# A nanobody against a Nyssaceae stress-response A/B barrel domain-containing protein

Target, possibly a single domain of the protein: MGKFRSITLIKLKEGDREEECVRMLEEQAKAKGLVIKSIEIEIGEDKITPEPLRHGFTHILMITFHTKEDFVAYRCDPKNAKFPSALSKSIEDLLIFNYEAVEL

Starting nanobody (both chains numbered sequentially): QVQLQESGGGLVQPGGSLRLSCAASGSVSRLSNMGWYRQAPGKQREPVAISDFLGFTFYAEPVKGRFTISRDNAQNKVYLQMNSLKPEDTAVYYCWLERVIGGYESWGQGTQVTVSS

Predicted structure:
């Protein structure tokens, strides 16, 4: 049985507050880790792919869970269903992908 | 903006069933959570059932196993099937919508549910 992964791609609005938005994303990722006891929470910025090929998405939040059941418990907490109001104003769009990993 | 209109409230005997419906109109985003809150006389408004934008559901402990939330994204409607109703379920039930992005929240006007002999 493979691990369960939740990926959120984030399209941040262009603007002067990119550093503040990244810091807020990191703070939210830490708070989620404290609530769900995940294996790993990662955040990253794509600094390589030209914008048209990444469709304007700028950042990734990746959460690895031990099991699908842990992910479901995380999603059933309403606090995990949205971003804080200040951060959400800097977000233009989300793309979400949840999957059970296949070990090769 | 989003407008919410509830229907389906009424008077029912203990053990009975009701189905609440809510239609959302206006600028409804696919990235929206929808659900139901209730407020009994003299009490604070409390969540009852929430369907997030991915279809995951949350139920308040007193209603687990008796209430079922469902959602029609094509018609922007949300439903609450209420079975095995008890007098303590008596309240005004409010449809609720919250955008995942932007912090927007909208409430219906409420529909009365009364469970009484």
């Amino acid at each position: 049985m493979g691990k369960f992964r939740s990926i959120t791609l984030i399209k941040l609005k262009e603007g002067d507050r990119e550093e503040e938005c990244v810091r807020m994303l990191e703070e939210q990722a830490k708070a989620k880790g404290l609530v769900i006891k995940s294996i790993e929470i990662e955040i990253g910025e794509d600094k390589i792919t030209p914008e048209p090929l990444r469709h304007g998405f700028t950042h990734i939040l990746m959460i690895t869970f031990h099991t699908k059941e842990d992910f479901v418990a995380y999603r059933c907490d309403p606090k995990n269903a949205k971003f804080p109001s200040a951060l959400s104003k800097s977000i233009e769009d989300l793309l979400i992908f949840n999957y059970e990993a296949v070990e090769l | 903006q989003v407008q919410l209109q509830e229907s389906g409230g009424g008077l029912v005997q203990p053990g009975g069933s009701l189905r609440l419906s809510c239609a959302a109109s206006g600028s409804v985003s696919r990235l929206s959570n929808m659900g139901w809150y209730r407020q009994a006389p003299g009490k604070q408004r409390e969540p009852v059932a929430i369907s997030d934008f991915l279809g995951f559901t949350f139920y308040a402990e007193p209603v687990k196993g008796r209430f079922t939330i469902s959602r029609d994204n094509a018609q922007n409607k949300v439903y609450l099937q209420m079975n095995s109703l008890k007098p303590e379920d008596t309240a005004v039930y409010y449809c609720w919508l919250e955008r995942v992005i932007g912090g927007y929240e909208s409430w219906g006007q409420g529909t009365q549910v009364t469970v009484s002999s």

All structures and binding effects here were computed, not observed in experiments.

## Binder loops along the target's strands

In the variant with L to I at position 31 and I to L at position 101, the binder's predicted hold was weaker than in the reference, the best design so far (initially the starting nanobody). Binder L31, in CDR1, had grazed target D93, while I101, in CDR3, had rested against target I91, D93 and L94. Both replacements changed only side-chain branching, but the variant could not be placed reliably, leaving the cause unclear.

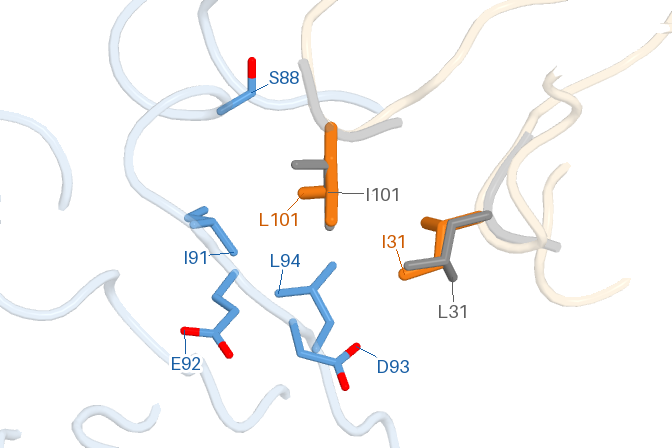
Replacements at binder positions 31 and 101 near target I91, D93 and L94, with old side chains gray, new ones orange and target residues blue. Throughout, dashed lines are the polar contacts of just the one model drawn; the text goes by what most predictions agree on, which may be fewer bonds.

The model said that I to V at position 101 left the interface about as strong, so the reference stayed. The smaller valine kept isoleucine's contacts and also met target E92, suggesting that the extra carbon was dispensable.

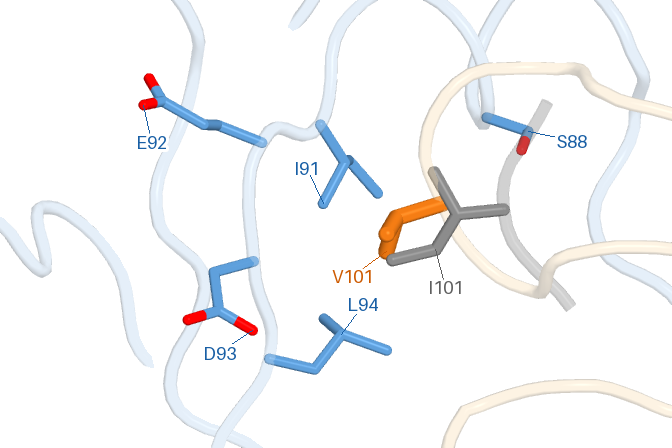
I to V at position 101, beside target I91, E92, D93 and L94.

Together, L to F at position 54 and V to A at position 100 weakened the predicted interaction. Binder L54, in CDR2, had brushed target R75, I96 and N98, and V100 had brushed target F83, S88 and L94. Without a dependable pose, neither the added ring nor the shortened side chain could be blamed.

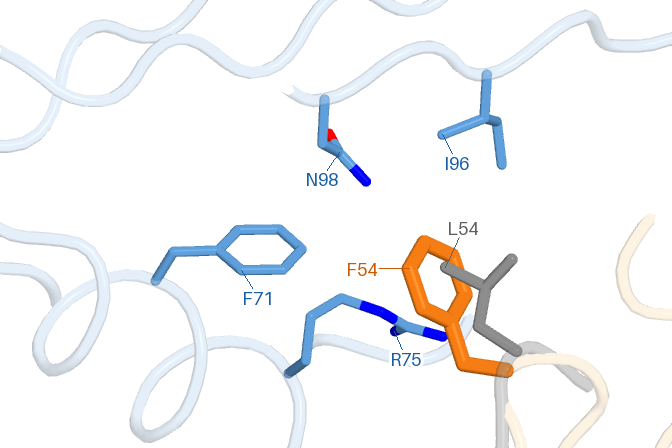
L to F at position 54, near target R75, I96 and N98.

With L to F at position 54 and G to E at position 102, predicted affinity decreased relative to the reference. Binder G102 had made a backbone hydrogen bond to target S88, and glutamate would restrict that backbone's freedom. F54 was common to this loss and the previous one, but it was never tested alone, and the pose was again uncertain.

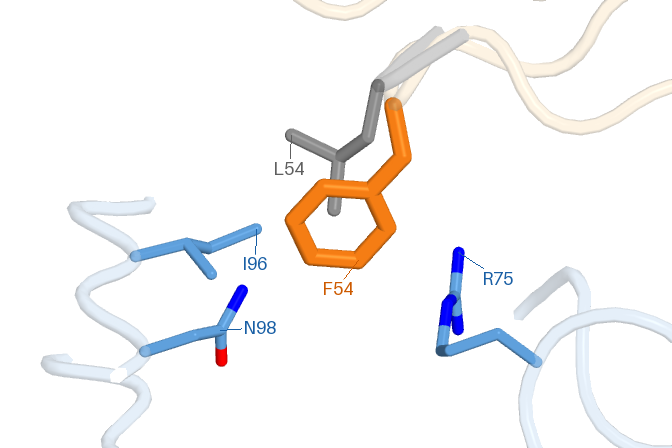
L to F at position 54, with target R75, I96 and N98.

## The helical face, L94 and the F83 loop

Replacing F with V at position 56 and T with A at position 57 was expected to weaken the complex. The ring of binder F56 had covered target F71, V72 and R75 on a helix, while T57 only skimmed target C76. Lost hydrophobic coverage was a plausible cause, though no trustworthy pose emerged to support it.

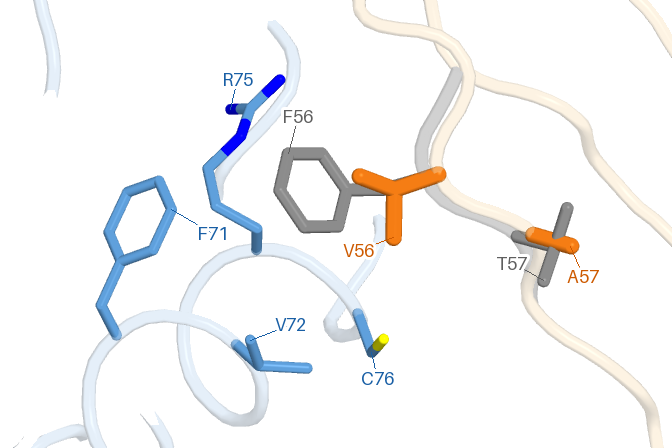
F to V at position 56 and T to A at position 57, laid onto the earlier pose beside target F71, V72, R75 and C76.

Upon replacement of L with F at position 31, the complex was predicted to form more readily. Where leucine had hardly reached target D93, the larger ring settled against target L94, probably burying more nonpolar surface. This variant became the reference.

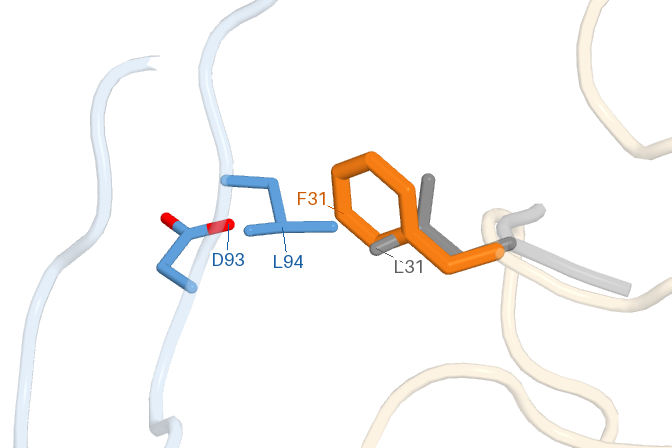
L to F at position 31, near target D93 and L94.

In the variant with V to N at position 100, the modelled hold was weaker. Valine had leaned against target F83, whereas asparagine hydrogen-bonded to the backbone of target A81 and F83. Binder F56 also lost target C76, and binder I101 lost target L94. In this setting, the new bonds apparently did not repay the lost packing.

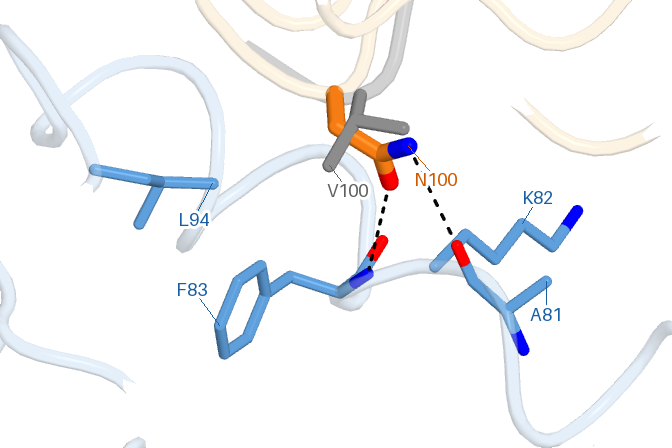
V to N at position 100, with target A81, K82, F83 and L94.

The model said that F to Y at position 56, combined with V to N at position 100, weakened the interface. Tyrosine kept the ring's contacts with target F71, V72, R75 and C76, while N100 only hovered around target F83 and its neighbors. Since N100 had already lost alone, this said little about tyrosine.

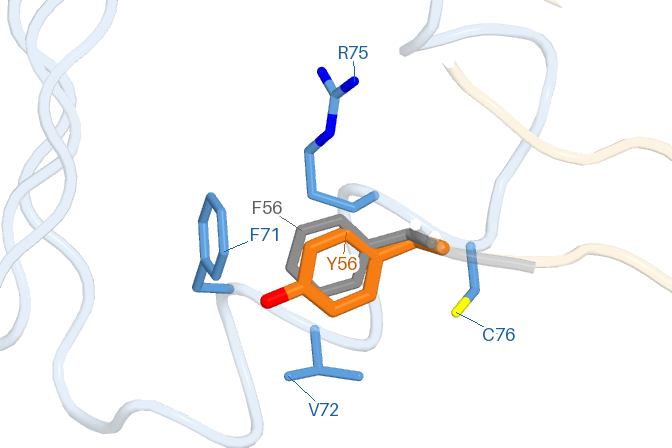
F to Y at position 56, against target F71, V72, R75 and C76.

## Around K82, S88 and the neighboring strands

The pairing of T to R at position 57 and E to Y at position 98 strengthened the predicted interaction, and both were carried forward. Binder R57 remained marginal at target C76. In CDR3, Y98 gave up glutamate's salt bridge to target K82 but still lay against it, adding hydrogen bonds to target S88 and the F83 backbone.

Binder E105 took over the salt bridge, and binder W96 also met K82, although binder I101 lost target L94. The contacts pointed to Y98, but neither replacement was isolated.

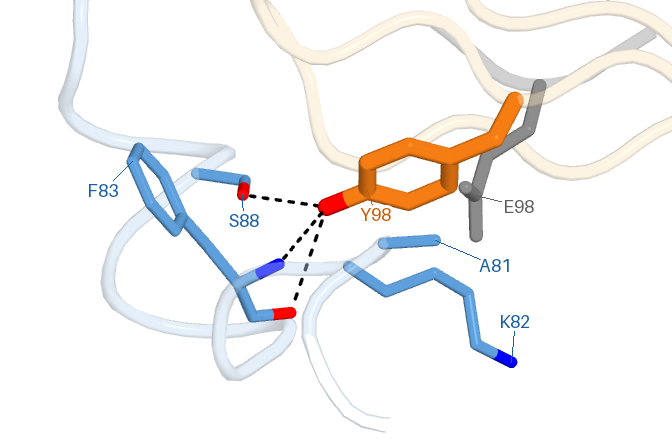
E to Y at position 98, among target A81, K82, F83 and S88.

With F to R at position 31, computed affinity fell below the reference. Arginine traded the ring's contacts with target L94 and I96 for a salt bridge to target D93 and a hydrogen bond to the L94 backbone. Binder I101 also slipped from target I91. Polar bonds compete with water, which may explain why they did not make up for the ring.

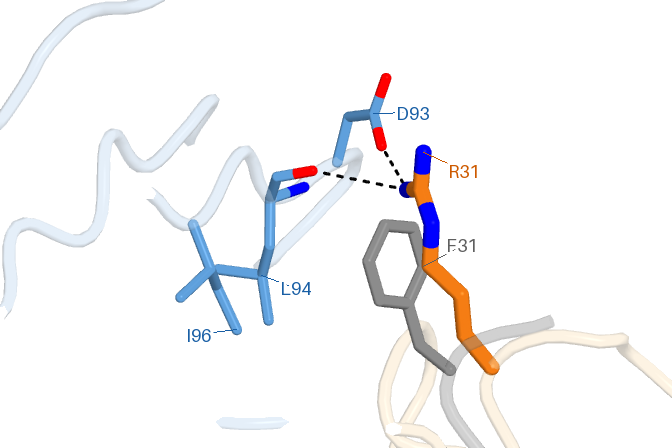
F to R at position 31, beside target D93, L94 and I96.

Replacing F with Y at position 53 was expected to leave the complex about as stable, and was not kept. Phenylalanine had rested on target I96, while tyrosine only brushed I96 and R75, and binder V100 lost its backbone bond to target S88. The thinner contacts did not explain the even result.

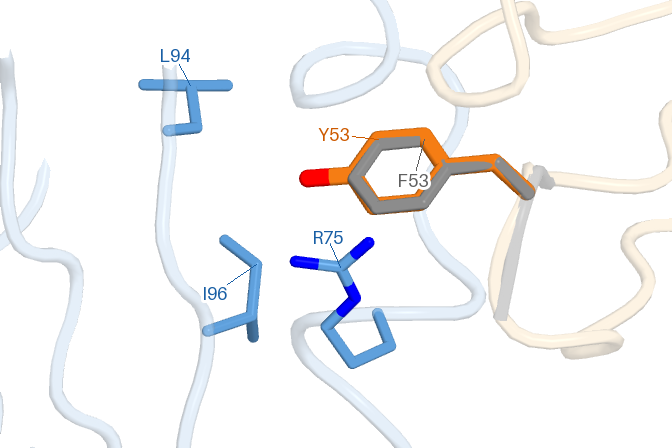
F to Y at position 53, near target R75, L94 and I96.

Upon replacement of V with N at position 100 and I with V at position 101, the complex was predicted to form more readily, giving a new reference. N100 lay against target K82 and hydrogen-bonded to the target F83 backbone, while V101 regained target L94. Binder I50, D52 and Y98 picked up target P78, A81 and the S85 backbone, respectively, although W96 and E105 released K82.

Earlier, N100 had been unfavorable and V101 neutral. The gain therefore seemed to depend on context, perhaps their pairing or the nearby Y98.

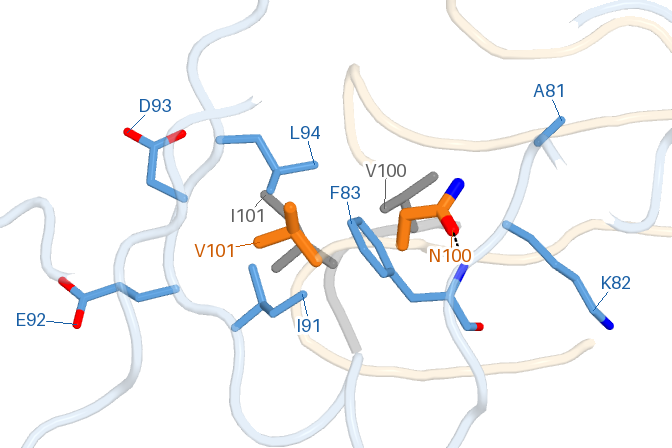
V to N at position 100 and I to V at position 101, with target K82, F83, I91 and L94.

In the variant with F to V at position 31 and G to F at position 102, the predicted hold was weaker. Binder V31 had no lasting contact where the ring had met target L94. Binder F102 kept the backbone bonds to target S88 and I91 and reached target K13 and E92, but the recent P78, A81 and S85 contacts disappeared. Either replacement could have been responsible.

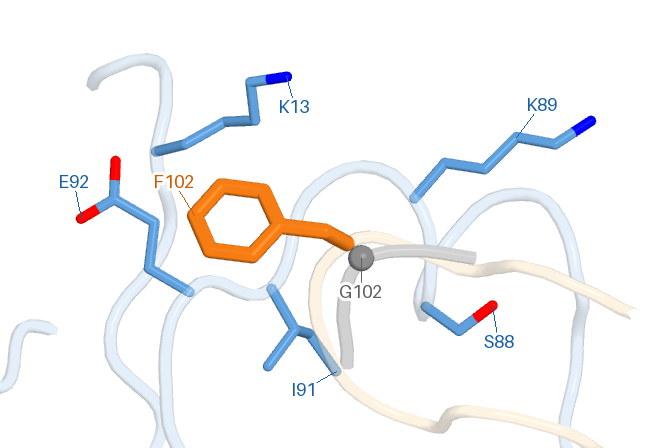
G to F at position 102, near target K13, S88, I91 and E92.

## CDR2 and the helix bearing R75

The model said that D to Q at position 52, with F to W at position 56, greatly weakened the interface. Binder D52 had formed a salt bridge with target R75, whose backbone the neutral glutamine bonded instead. W56 met the same helix residues as phenylalanine, making the lost charge pair the likelier cause, though tryptophan's bulk could have contributed.

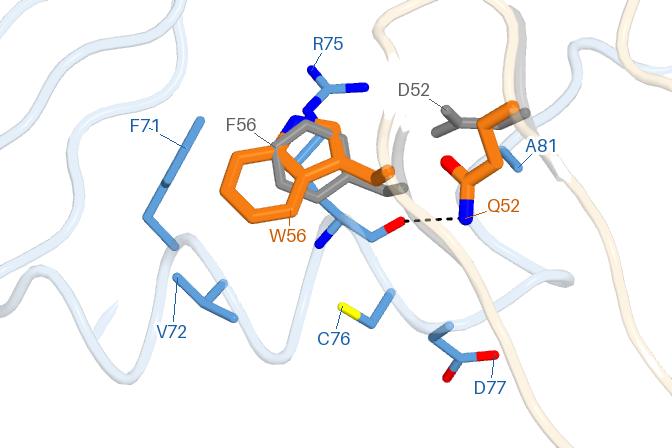
D to Q at position 52 and F to W at position 56, against target F71, V72, R75, C76 and A81.

Together, F to L at position 31 and F to G at position 56 sharply weakened the predicted interaction, and no credible pose was found. The binder lost both the ring at target L94 and the ring across target F71, V72, R75 and C76. Leucine had been serviceable in the starting design, so suspicion fell mainly on glycine, which has no side chain to cover the helix.

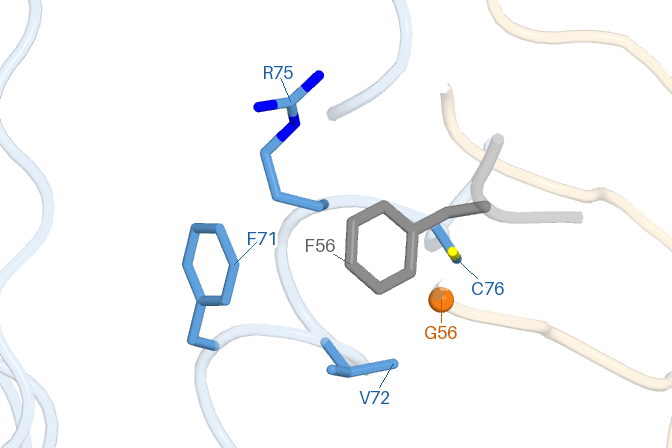
F to G at position 56, facing target F71, V72, R75 and C76.

With F to V at position 31 and D to N at position 52, predicted affinity dropped far below the reference. Binder V31 scarcely reached target L94. Binder N52, shaped like aspartate but uncharged, bonded to the target R75 backbone without a salt bridge. The loss exceeded that of the other V31 variant, hinting that the charge mattered.

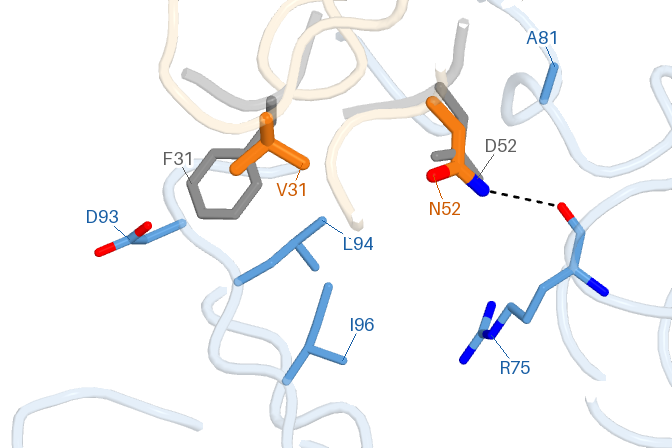
F to V at position 31 and D to N at position 52, near target R75, A81 and L94.

Replacing D with Q at position 52 and N with E at position 100 was expected to weaken the complex greatly. Binder E100 kept asparagine's contacts with target K82 and F83 and added a backbone bond to target S88. Binder Q52 hydrogen-bonded to target R75 but could not pair charges with it. Every variant lacking D52 had fared much worse, although each carried another replacement.

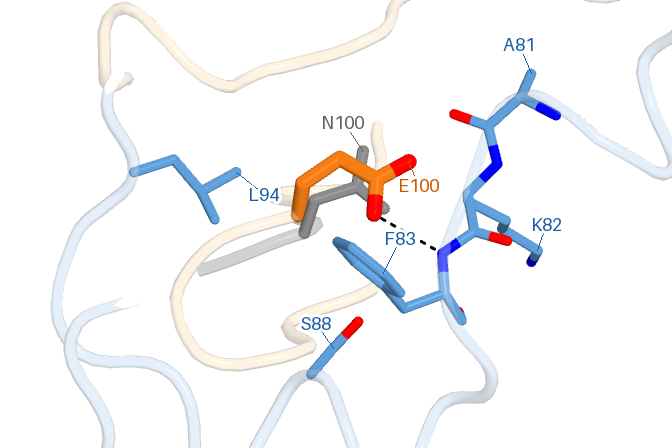
N to E at position 100, beside target K82, F83 and S88.

Upon replacement of F with R at position 58 and N with V at position 100, the complex was predicted to form far less readily. Binder F58 had rested on target P78. Arginine touched more of that region and bonded to the backbone of target R75 and N80, but brought a positive charge close to R75. Binder V100 exchanged asparagine's bond to the target F83 backbone for nonpolar contact. Repulsion may have outweighed the broader contact, though the reversal at position 100 could also have hurt.

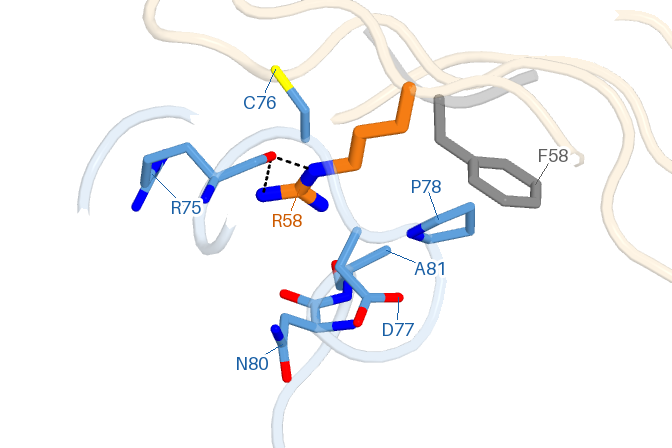
F to R at position 58, among target R75, C76, P78 and N80.

## The assembled interface

The best design carried F31, R57, Y98, N100 and V101. It was predicted to bind far better than the starting nanobody, with moderate confidence in its modelled interface.

Final sequence: QVQLQESGGGLVQPGGSLRLSCAASGSVSRFSNMGWYRQAPGKQREPVAISDFLGFRFYAEPVKGRFTISRDNAQNKVYLQMNSLKPEDTAVYYCWLYRNVGGYESWGQGTQVTVSS

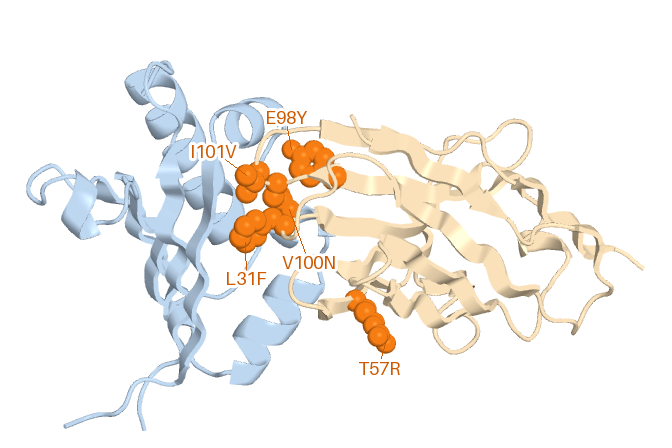
The whole final complex, with the target pale blue, the binder pale orange and side chains that differ from the start as orange spheres.

## What this target wants from a binder

The predictions favored nonpolar rings on the target's hydrophobic patches: binder F31 against L94, F56 across the helix from F71 to C76, and F58 on P78. Only position 31 was tested alone. At position 53, facing target I96, phenylalanine and tyrosine did about equally well. Target R75 appeared to want a negative partner, supplied by binder D52.

In CDR3, the predictions favored Y98 reaching target K82, F83, S85 and S88, and a branched nonpolar residue such as V101 along target I91 to L94. Binder G102 and G103 supplied backbone bonds around target S88. N100 was favored only once Y98, R57 and V101 accompanied it.

The predictions argued against neutralizing binder position 52, shrinking the rings at 31 or 56, and placing arginine at 31 or, less certainly, at 58 near target R75. More polar contacts did not reliably make a better design.